A tryptophan in a loop, a few residues along from a phenylalanine, is the most distinctive feature of this site on a CHAP domain-containing protein from Streptococcus. The binder was an antibody Fv, with VH and VL each numbered sequentially; residues without either label belong to the target. Every structure and change in binding described here came from a computer's prediction, not from observation.

Target sequence: MPRLSLLGQGNGGDWAASARRAGFRVGSTPQVGAIACWTDGGYGHVGVVTHVDSHKRIQIQESNYAGQRYIANFRGWFDPTIAQGTVSYIYPN

Starting Fv: VH: EVQLLESGPGLVKPSQTLSLTCTVSGGSISSDDYHWSWIRQHPGKGLEWIGYIMYNGITIYNPSLKSRVAMSVDTSKNQFSLTLSSVTAADTAVYYCARLNNSYRYDDIWGQGTLVTVSS VL: DIQMTQSPSSLSASVGDRVTIACRASQSIGSALNWYQQKPGKAPKLLIYAAKYLESGVPSRFSGSGSGTDFTLTISSVRPEDFATYFCQQAYTPPYTFGQGTKVDIK

Here is the predicted structure of the unmutated complex.
């Protein structure tokens, strides 16, 4: 939604550093409502965490997954640590 | 125990549409832990991933086939289907349906496969 | 697309031999690599996922290793039921491409 598009406007996978400069906390533990960030590739990738079972089992809503240009839960439950590079989370508040 | 079985015509004429259905038994197609995939194996060649469909209808296709492939799901029949349009001899293959584990993206249960031959 | 190259394309082994099959990805795929076994007339069967984890019911003589671009499947002591074709598959990003296969024959 609007928050995903705002975060996706940064250059290269520098979204976590940009979030810290804006005063958001960033960490390695998934939380419902956090923005999951992967740093692989030129622009990286983000999604909004909607469900958490463990560090290795979450659900997200995302855009641009495998060329899809709309926001949806494309993956179901998945392990975010085997995705594209290192995952970090931008927490709300 | 979950089992998958492919069904559909084994012979298709060039330029026509190949159509296959996979029936899931012993478990529900409606799952947040699995997607439903199609893979084919060409004669004397390796395996080619075709794509997957989620039970809510969202699809991801191999870009090499995207213009010709469509998948659908019918949760009331516990089935998912594949169509491939404008077929040529290059589409002759054994077609497998399979259950895709979402977490690690592997197919842990496969159908027995069905040979589809594209011939005049 | 990420290309997966297996070597060797075929090999012969005697029962009890150590068998090693290599798989190379055209770009880094982290640990997102699966191994399948296929016998003639049968569907592939999952052996190993995420480079090193054995699927339930797979004998411990099978092991996988590697990360990045270079991966290995090892059968520590080949048994008669292990003569088959083996495929690697990258699970990093769609399309989830397979290697061309390695046929392991009895000698």

Trial 1 changed VL proline 94 to alanine, and the variant underperformed the starting design in silico. Neither could be placed reliably on the target, so contacts offered no explanation. Proline restricts the backbone, and its removal may have loosened CDR-L3.

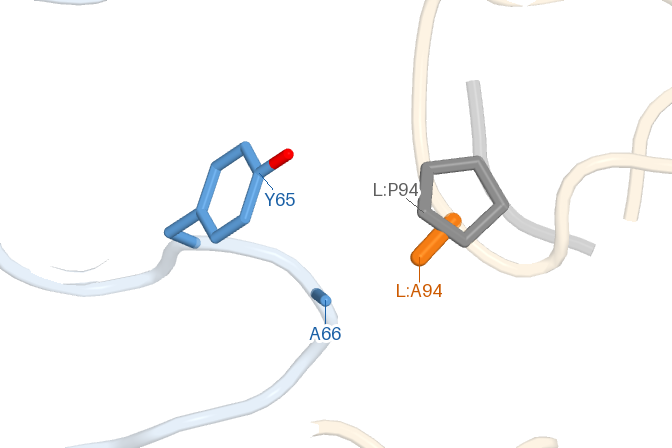
VL proline 94 to alanine with target Tyr65 and Ala66, showing the old side chain in gray, the new one in orange and the target's residues in blue. These views use one predicted model apiece and draw its polar contacts as dashes; some don't hold up in repeat predictions, and the text doesn't count them.

Trial 2 combined VH isoleucine 58 to tyrosine with VH serine 103 to asparagine. This pair underperformed in silico. Both mutations enlarged a side chain, in CDR-H2 and CDR-H3 respectively, but the binding mode stayed uncertain and neither could be singled out.

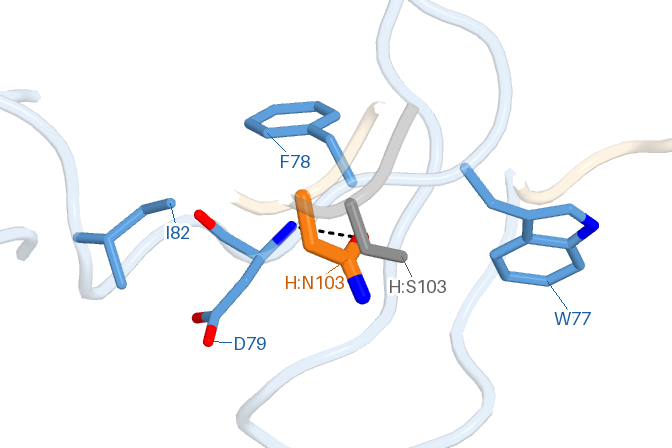
VH serine 103 to asparagine with target Trp77, Phe78, Asp79 and Ile82.

In trial 3, VH tyrosine 104 to lysine and VL tyrosine 92 to aspartate together underperformed in silico. Each CDR3 traded an aromatic ring for a charge, possibly giving up useful packing surface, though there was still no dependable model of the complex.

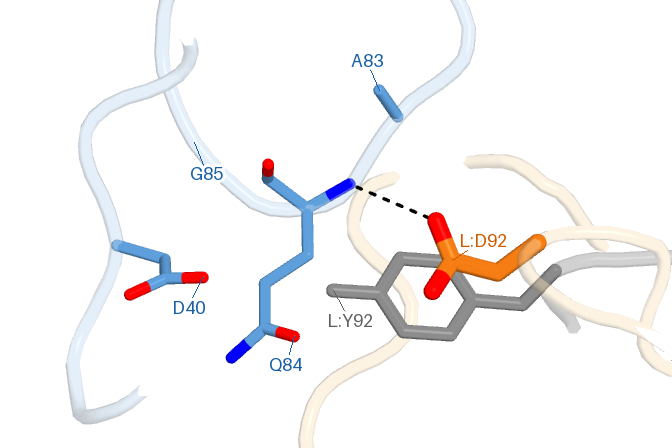
VL tyrosine 92 to aspartate with target Asp40, Ala83, Gln84 and Gly85.

Trial 4, VH isoleucine 58 to valine, outperformed the start in silico and became the running best. The Fv now took up a credible position, with VH Val58 of CDR-H2 resting against Phe74. Valine keeps isoleucine's branched, nonpolar character with one carbon fewer, which may have let the loop settle closer to that ring.

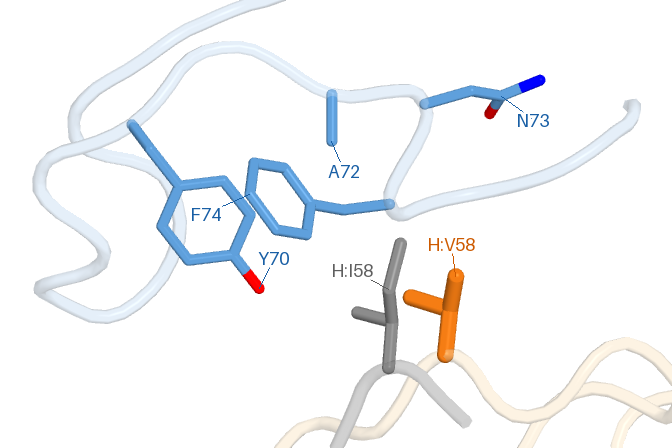
VH isoleucine 58 to valine with target Tyr70, Ala72, Asn73 and Phe74.

Trial 5 paired VH asparagine 102 to aspartate with VH tyrosine 104 to aspartate, and underperformed the running best in silico. In CDR-H3, VH Asn102 had hydrogen-bonded to the Trp77 backbone, while VH Tyr104 had hydrogen-bonded to Asp79 and lain against it and Ile82. The variant lost its clear placement. Two new negative charges near Asp79 may have been repelled, but their separate effects were unknown.

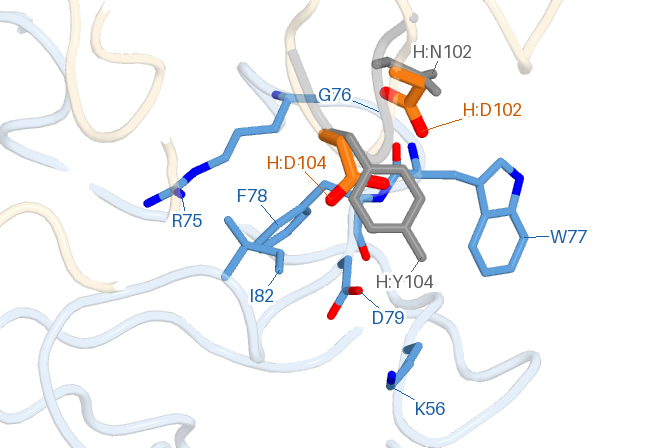
VH tyrosine 104 to aspartate and VH asparagine 102 to aspartate, laid onto the earlier design's pose, with target Arg75, Trp77, Asp79 and Ile82.

With VH isoleucine 60 to tyrosine and VL tyrosine 92 to tryptophan, trial 6 underperformed by a wide margin in silico. VH Ile60 had nestled against Tyr65, Ala66 and Phe74, and VL Tyr92 against Asp40, Ala83 and Gln84. With both enlarged, the docking became unreliable, as might happen if either site were crowded.

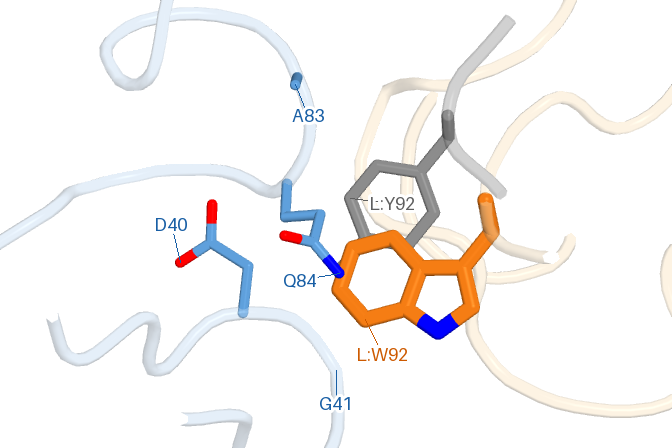
VL tyrosine 92 to tryptophan with target Asp40, Gly41, Ala83 and Gln84.

Trial 7 changed VH aspartate 32 to isoleucine and heavily underperformed in silico. The CDR-H1 aspartate had lain against Trp77, and no convincing complex emerged without it. A nonpolar residue might seem a natural partner for tryptophan, but isoleucine branches close to the backbone and may have been the wrong shape here.

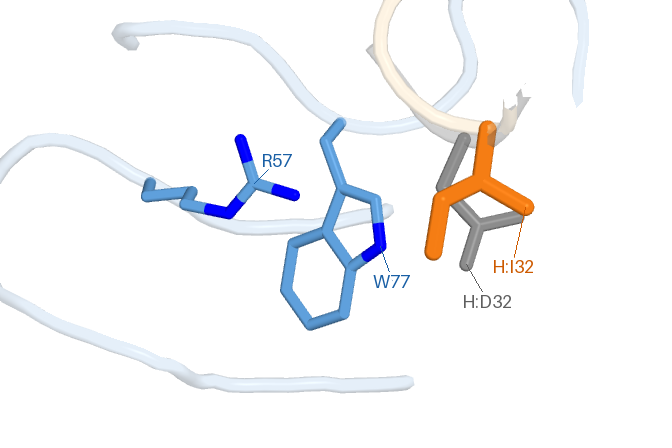
VH aspartate 32 to isoleucine, laid onto the earlier design's pose, with target Arg57 and Trp77.

Trial 8 made VL tyrosine 92 to tryptophan alone, which roughly matched the running best in silico and was not kept. The larger ring retained Asp40, Ala83 and Gln84 and also reached Gly41 and Gly85, without evident benefit. This pointed to VH Tyr60, alone or in combination, as the likely trouble in trial 6.

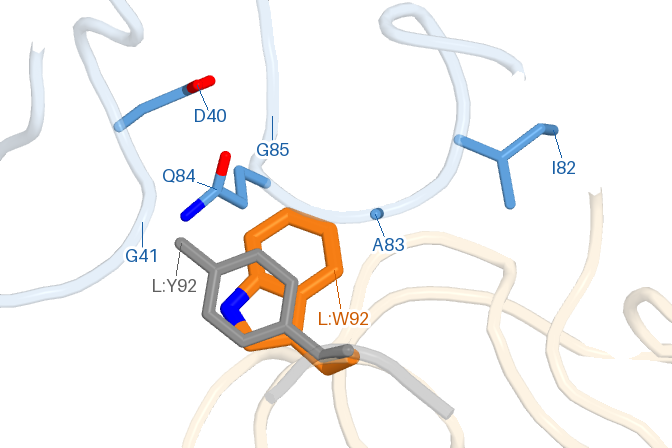
VL tyrosine 92 to tryptophan with target Asp40, Gly41, Ala83, Gln84 and Gly85.

In trial 9, VH asparagine 102 to isoleucine underperformed sharply in silico. Isoleucine's side chain could not replace the amide's hydrogen bond to the Trp77 backbone, and the Fv no longer had a well-defined position. Together with trial 5, this suggested that a small, neutral, polar group suited this stretch of target backbone.

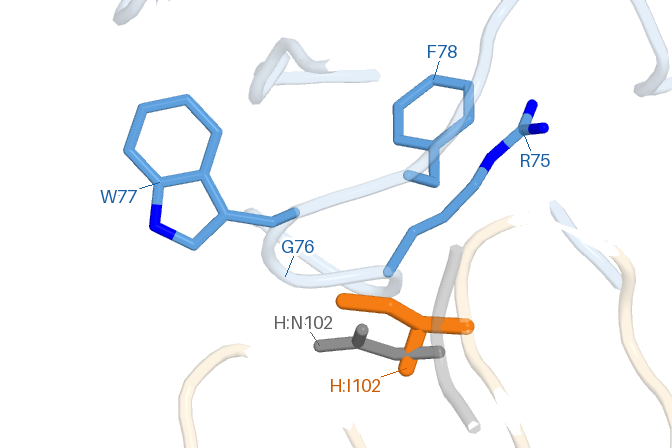
VH asparagine 102 to isoleucine with target Arg75, Gly76, Trp77 and Phe78.

Trial 10 brought together VH asparagine 101 to isoleucine and VL alanine 32 to isoleucine. The pair outperformed the running best in silico, and both were carried forward. VH position 101 had no lasting contact with the target in either form. In CDR-L1, VL Ile32 pressed against Ile82, a nonpolar helix residue that alanine had only grazed.

The interface also shifted elsewhere. VH Asp32 gained packing and a hydrogen bond with Gln59, plus a backbone-to-backbone hydrogen bond with Trp77. Hydrogen bonds from VH His35 to the Arg75 backbone and from VH Tyr52 to the Phe74 backbone disappeared, as did VH Ile60's contact with Tyr65. Neither mutation could be credited alone.

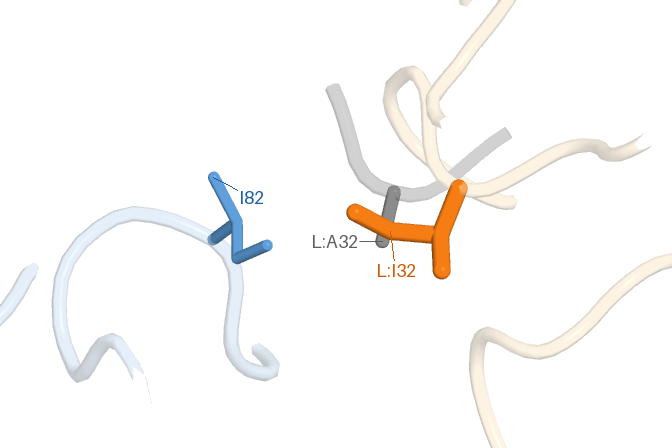
VL alanine 32 to isoleucine with target Ile82.

Trial 11, VH methionine 54 to phenylalanine, far outperformed the running best in silico and replaced it. The CDR-H2 methionine had touched Gly76, whereas the ring covered both Gly76 and Asn73. Glycine leaves its backbone accessible, and a flat, rigid ring probably fitted there better than a flexible chain. VH Asn102's hydrogen bond to the Trp77 backbone reappeared, while VL Ile32 lost its packing against Ile82.

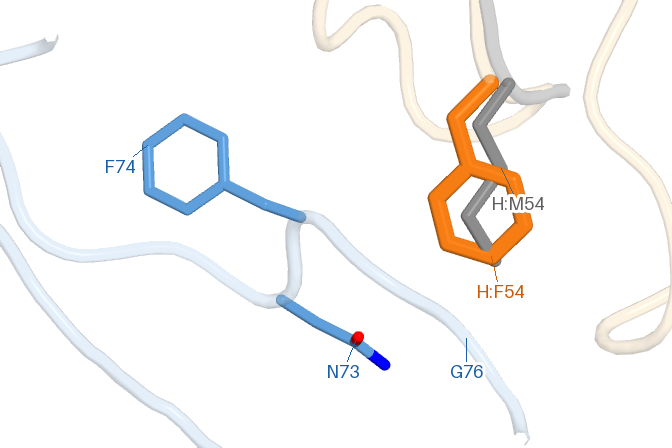
VH methionine 54 to phenylalanine with target Asn73, Phe74 and Gly76.

Trial 12 joined VH aspartate 32 to glycine with VL tyrosine 96 to leucine. In silico it ran about level with the running best, and neither was adopted. VH Gly32 kept the backbone hydrogen bond to Trp77 but gave up the Gln59 interactions and the packing against Trp77. VL Leu96 lost the tyrosine's faint contact with Tyr65. VH Phe54 also left Asn73, and VH Asn102 lost its bond to Trp77. The contacts did not explain why these losses cost so little.

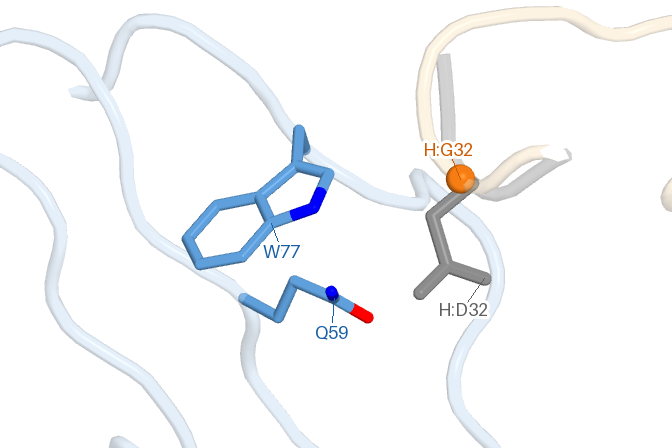
VH aspartate 32 to glycine with target Gln59 and Trp77.

In trial 13, VL isoleucine 29 to valine neither outperformed nor underperformed appreciably in silico, and it was set aside. Neither residue consistently reached the target, which fitted the indifference to this small change in CDR-L1.

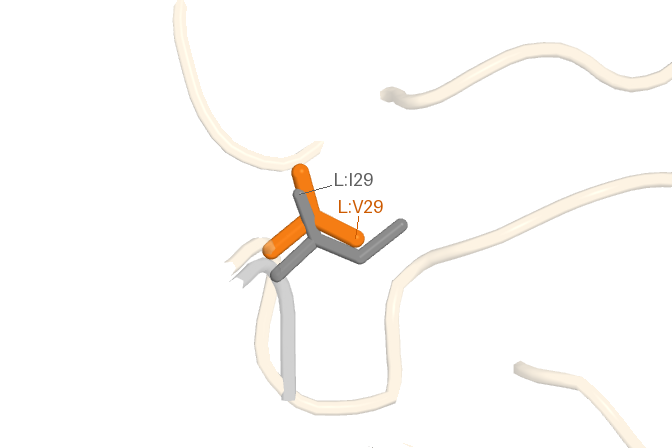
VL isoleucine 29 to valine, with no target residue close enough to be drawn.

Trial 14 combined VH phenylalanine 54 to asparagine with VH asparagine 56 to arginine, and the result underperformed in silico. VH Asn54 only brushed Asn73, where the ring had covered it and Gly76. VH Arg56 found no stable partner, forfeiting the asparagine's hydrogen bond to the Asn73 backbone. VH Asn102's bond to Trp77 went too, although VL Ile32 returned to Ile82. A looser CDR-H2 grip was the likely cause, with the two mutations' shares unresolved.

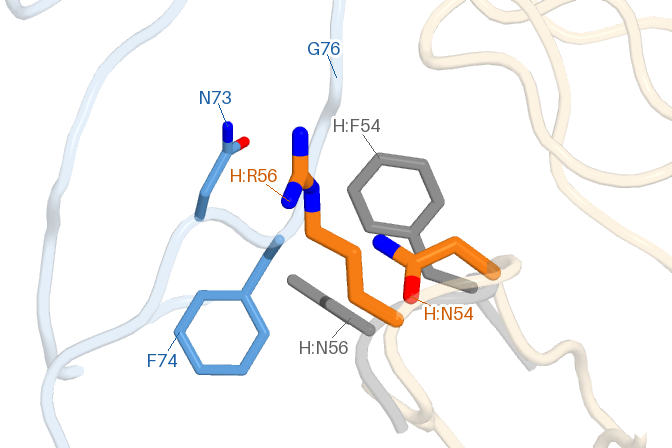
VH phenylalanine 54 to asparagine and VH asparagine 56 to arginine with target Asn73, Phe74 and Gly76.

Trial 15 isolated VH aspartate 32 to glycine, which performed on a par with the running best in silico and was not retained. Again the backbone hydrogen bond to Trp77 survived, while the side-chain contacts with Gln59 and Trp77 vanished and VH Phe54 slipped off Asn73. The aspartate's side chain thus seemed dispensable, so isoleucine's poor showing in an earlier background more plausibly reflected its shape than the missing charge.

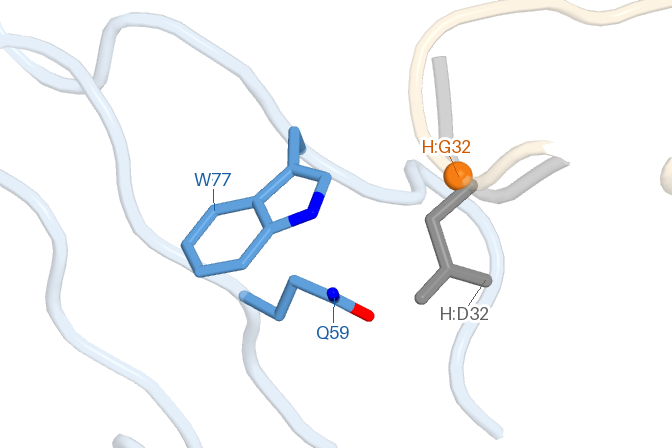
VH aspartate 32 to glycine with target Gln59 and Trp77.

Trial 16, VH threonine 59 to alanine, made little difference in silico and left the running best in place. Both residues only skimmed Gln68 and Tyr70, suggesting that this CDR-H2 side chain contributed little.

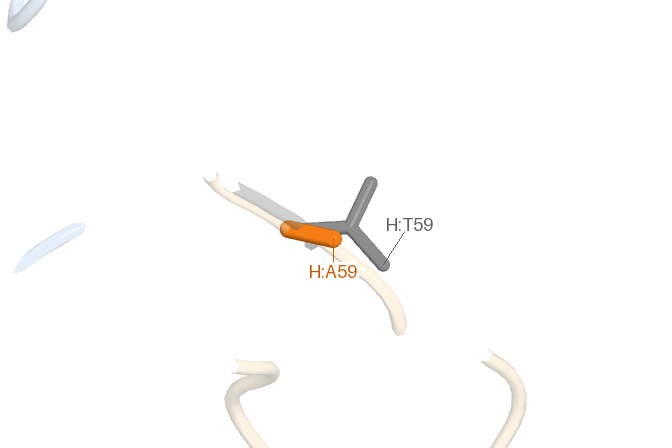
VH threonine 59 to alanine, with no target residue close enough to be drawn.

The overall best was the design from trial 11, carrying VH Phe54, VH Val58, VH Ile101 and VL Ile32. It far outperformed the start in silico, although its modelled interface was only moderately certain.

Final Fv: VH: EVQLLESGPGLVKPSQTLSLTCTVSGGSISSDDYHWSWIRQHPGKGLEWIGYIFYNGVTIYNPSLKSRVAMSVDTSKNQFSLTLSSVTAADTAVYYCARLINSYRYDDIWGQGTLVTVSS VL: DIQMTQSPSSLSASVGDRVTIACRASQSIGSILNWYQQKPGKAPKLLIYAAKYLESGVPSRFSGSGSGTDFTLTISSVRPEDFATYFCQQAYTPPYTFGQGTKVDIK

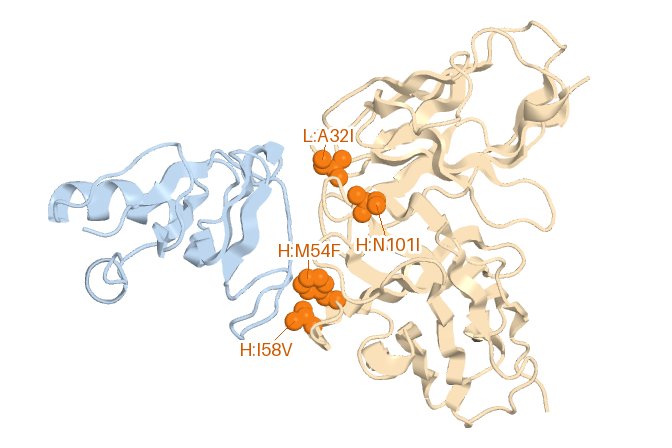
The whole final complex, with the target in pale blue, the binder in pale orange and side chains that differ from the start as orange spheres.

The predictions favored a binder that gripped the loop from Asn73 to Trp77, with nonpolar side chains for packing and polar groups for its backbone. The clearest preferences were an aromatic ring at VH 54 over Asn73 and Gly76, a compact valine at VH 58 against Phe74, and an asparagine at VH 102 bonding to the Arg75 and Trp77 backbone. VH Asn56 and VH His35 added hydrogen bonds to the Asn73 and Phe74 backbone, and VH 32 met Trp77 backbone to backbone as either aspartate or glycine.

Around that core, VH Asp33 formed a salt bridge with Arg57, VH Tyr104 lay against Ile82, and VH Ile60 and VL Pro94 met Ala66. VL 92 accepted either tyrosine or tryptophan beside Gln84. The predictions argued against isoleucine at VH 32 or VH 102. Less firmly, since these came only in pairs, they disfavored tyrosine at VH 58 or VH 60, asparagine at VH 54, and new charges at VH 56, VH 102, VH 104 or VL 92.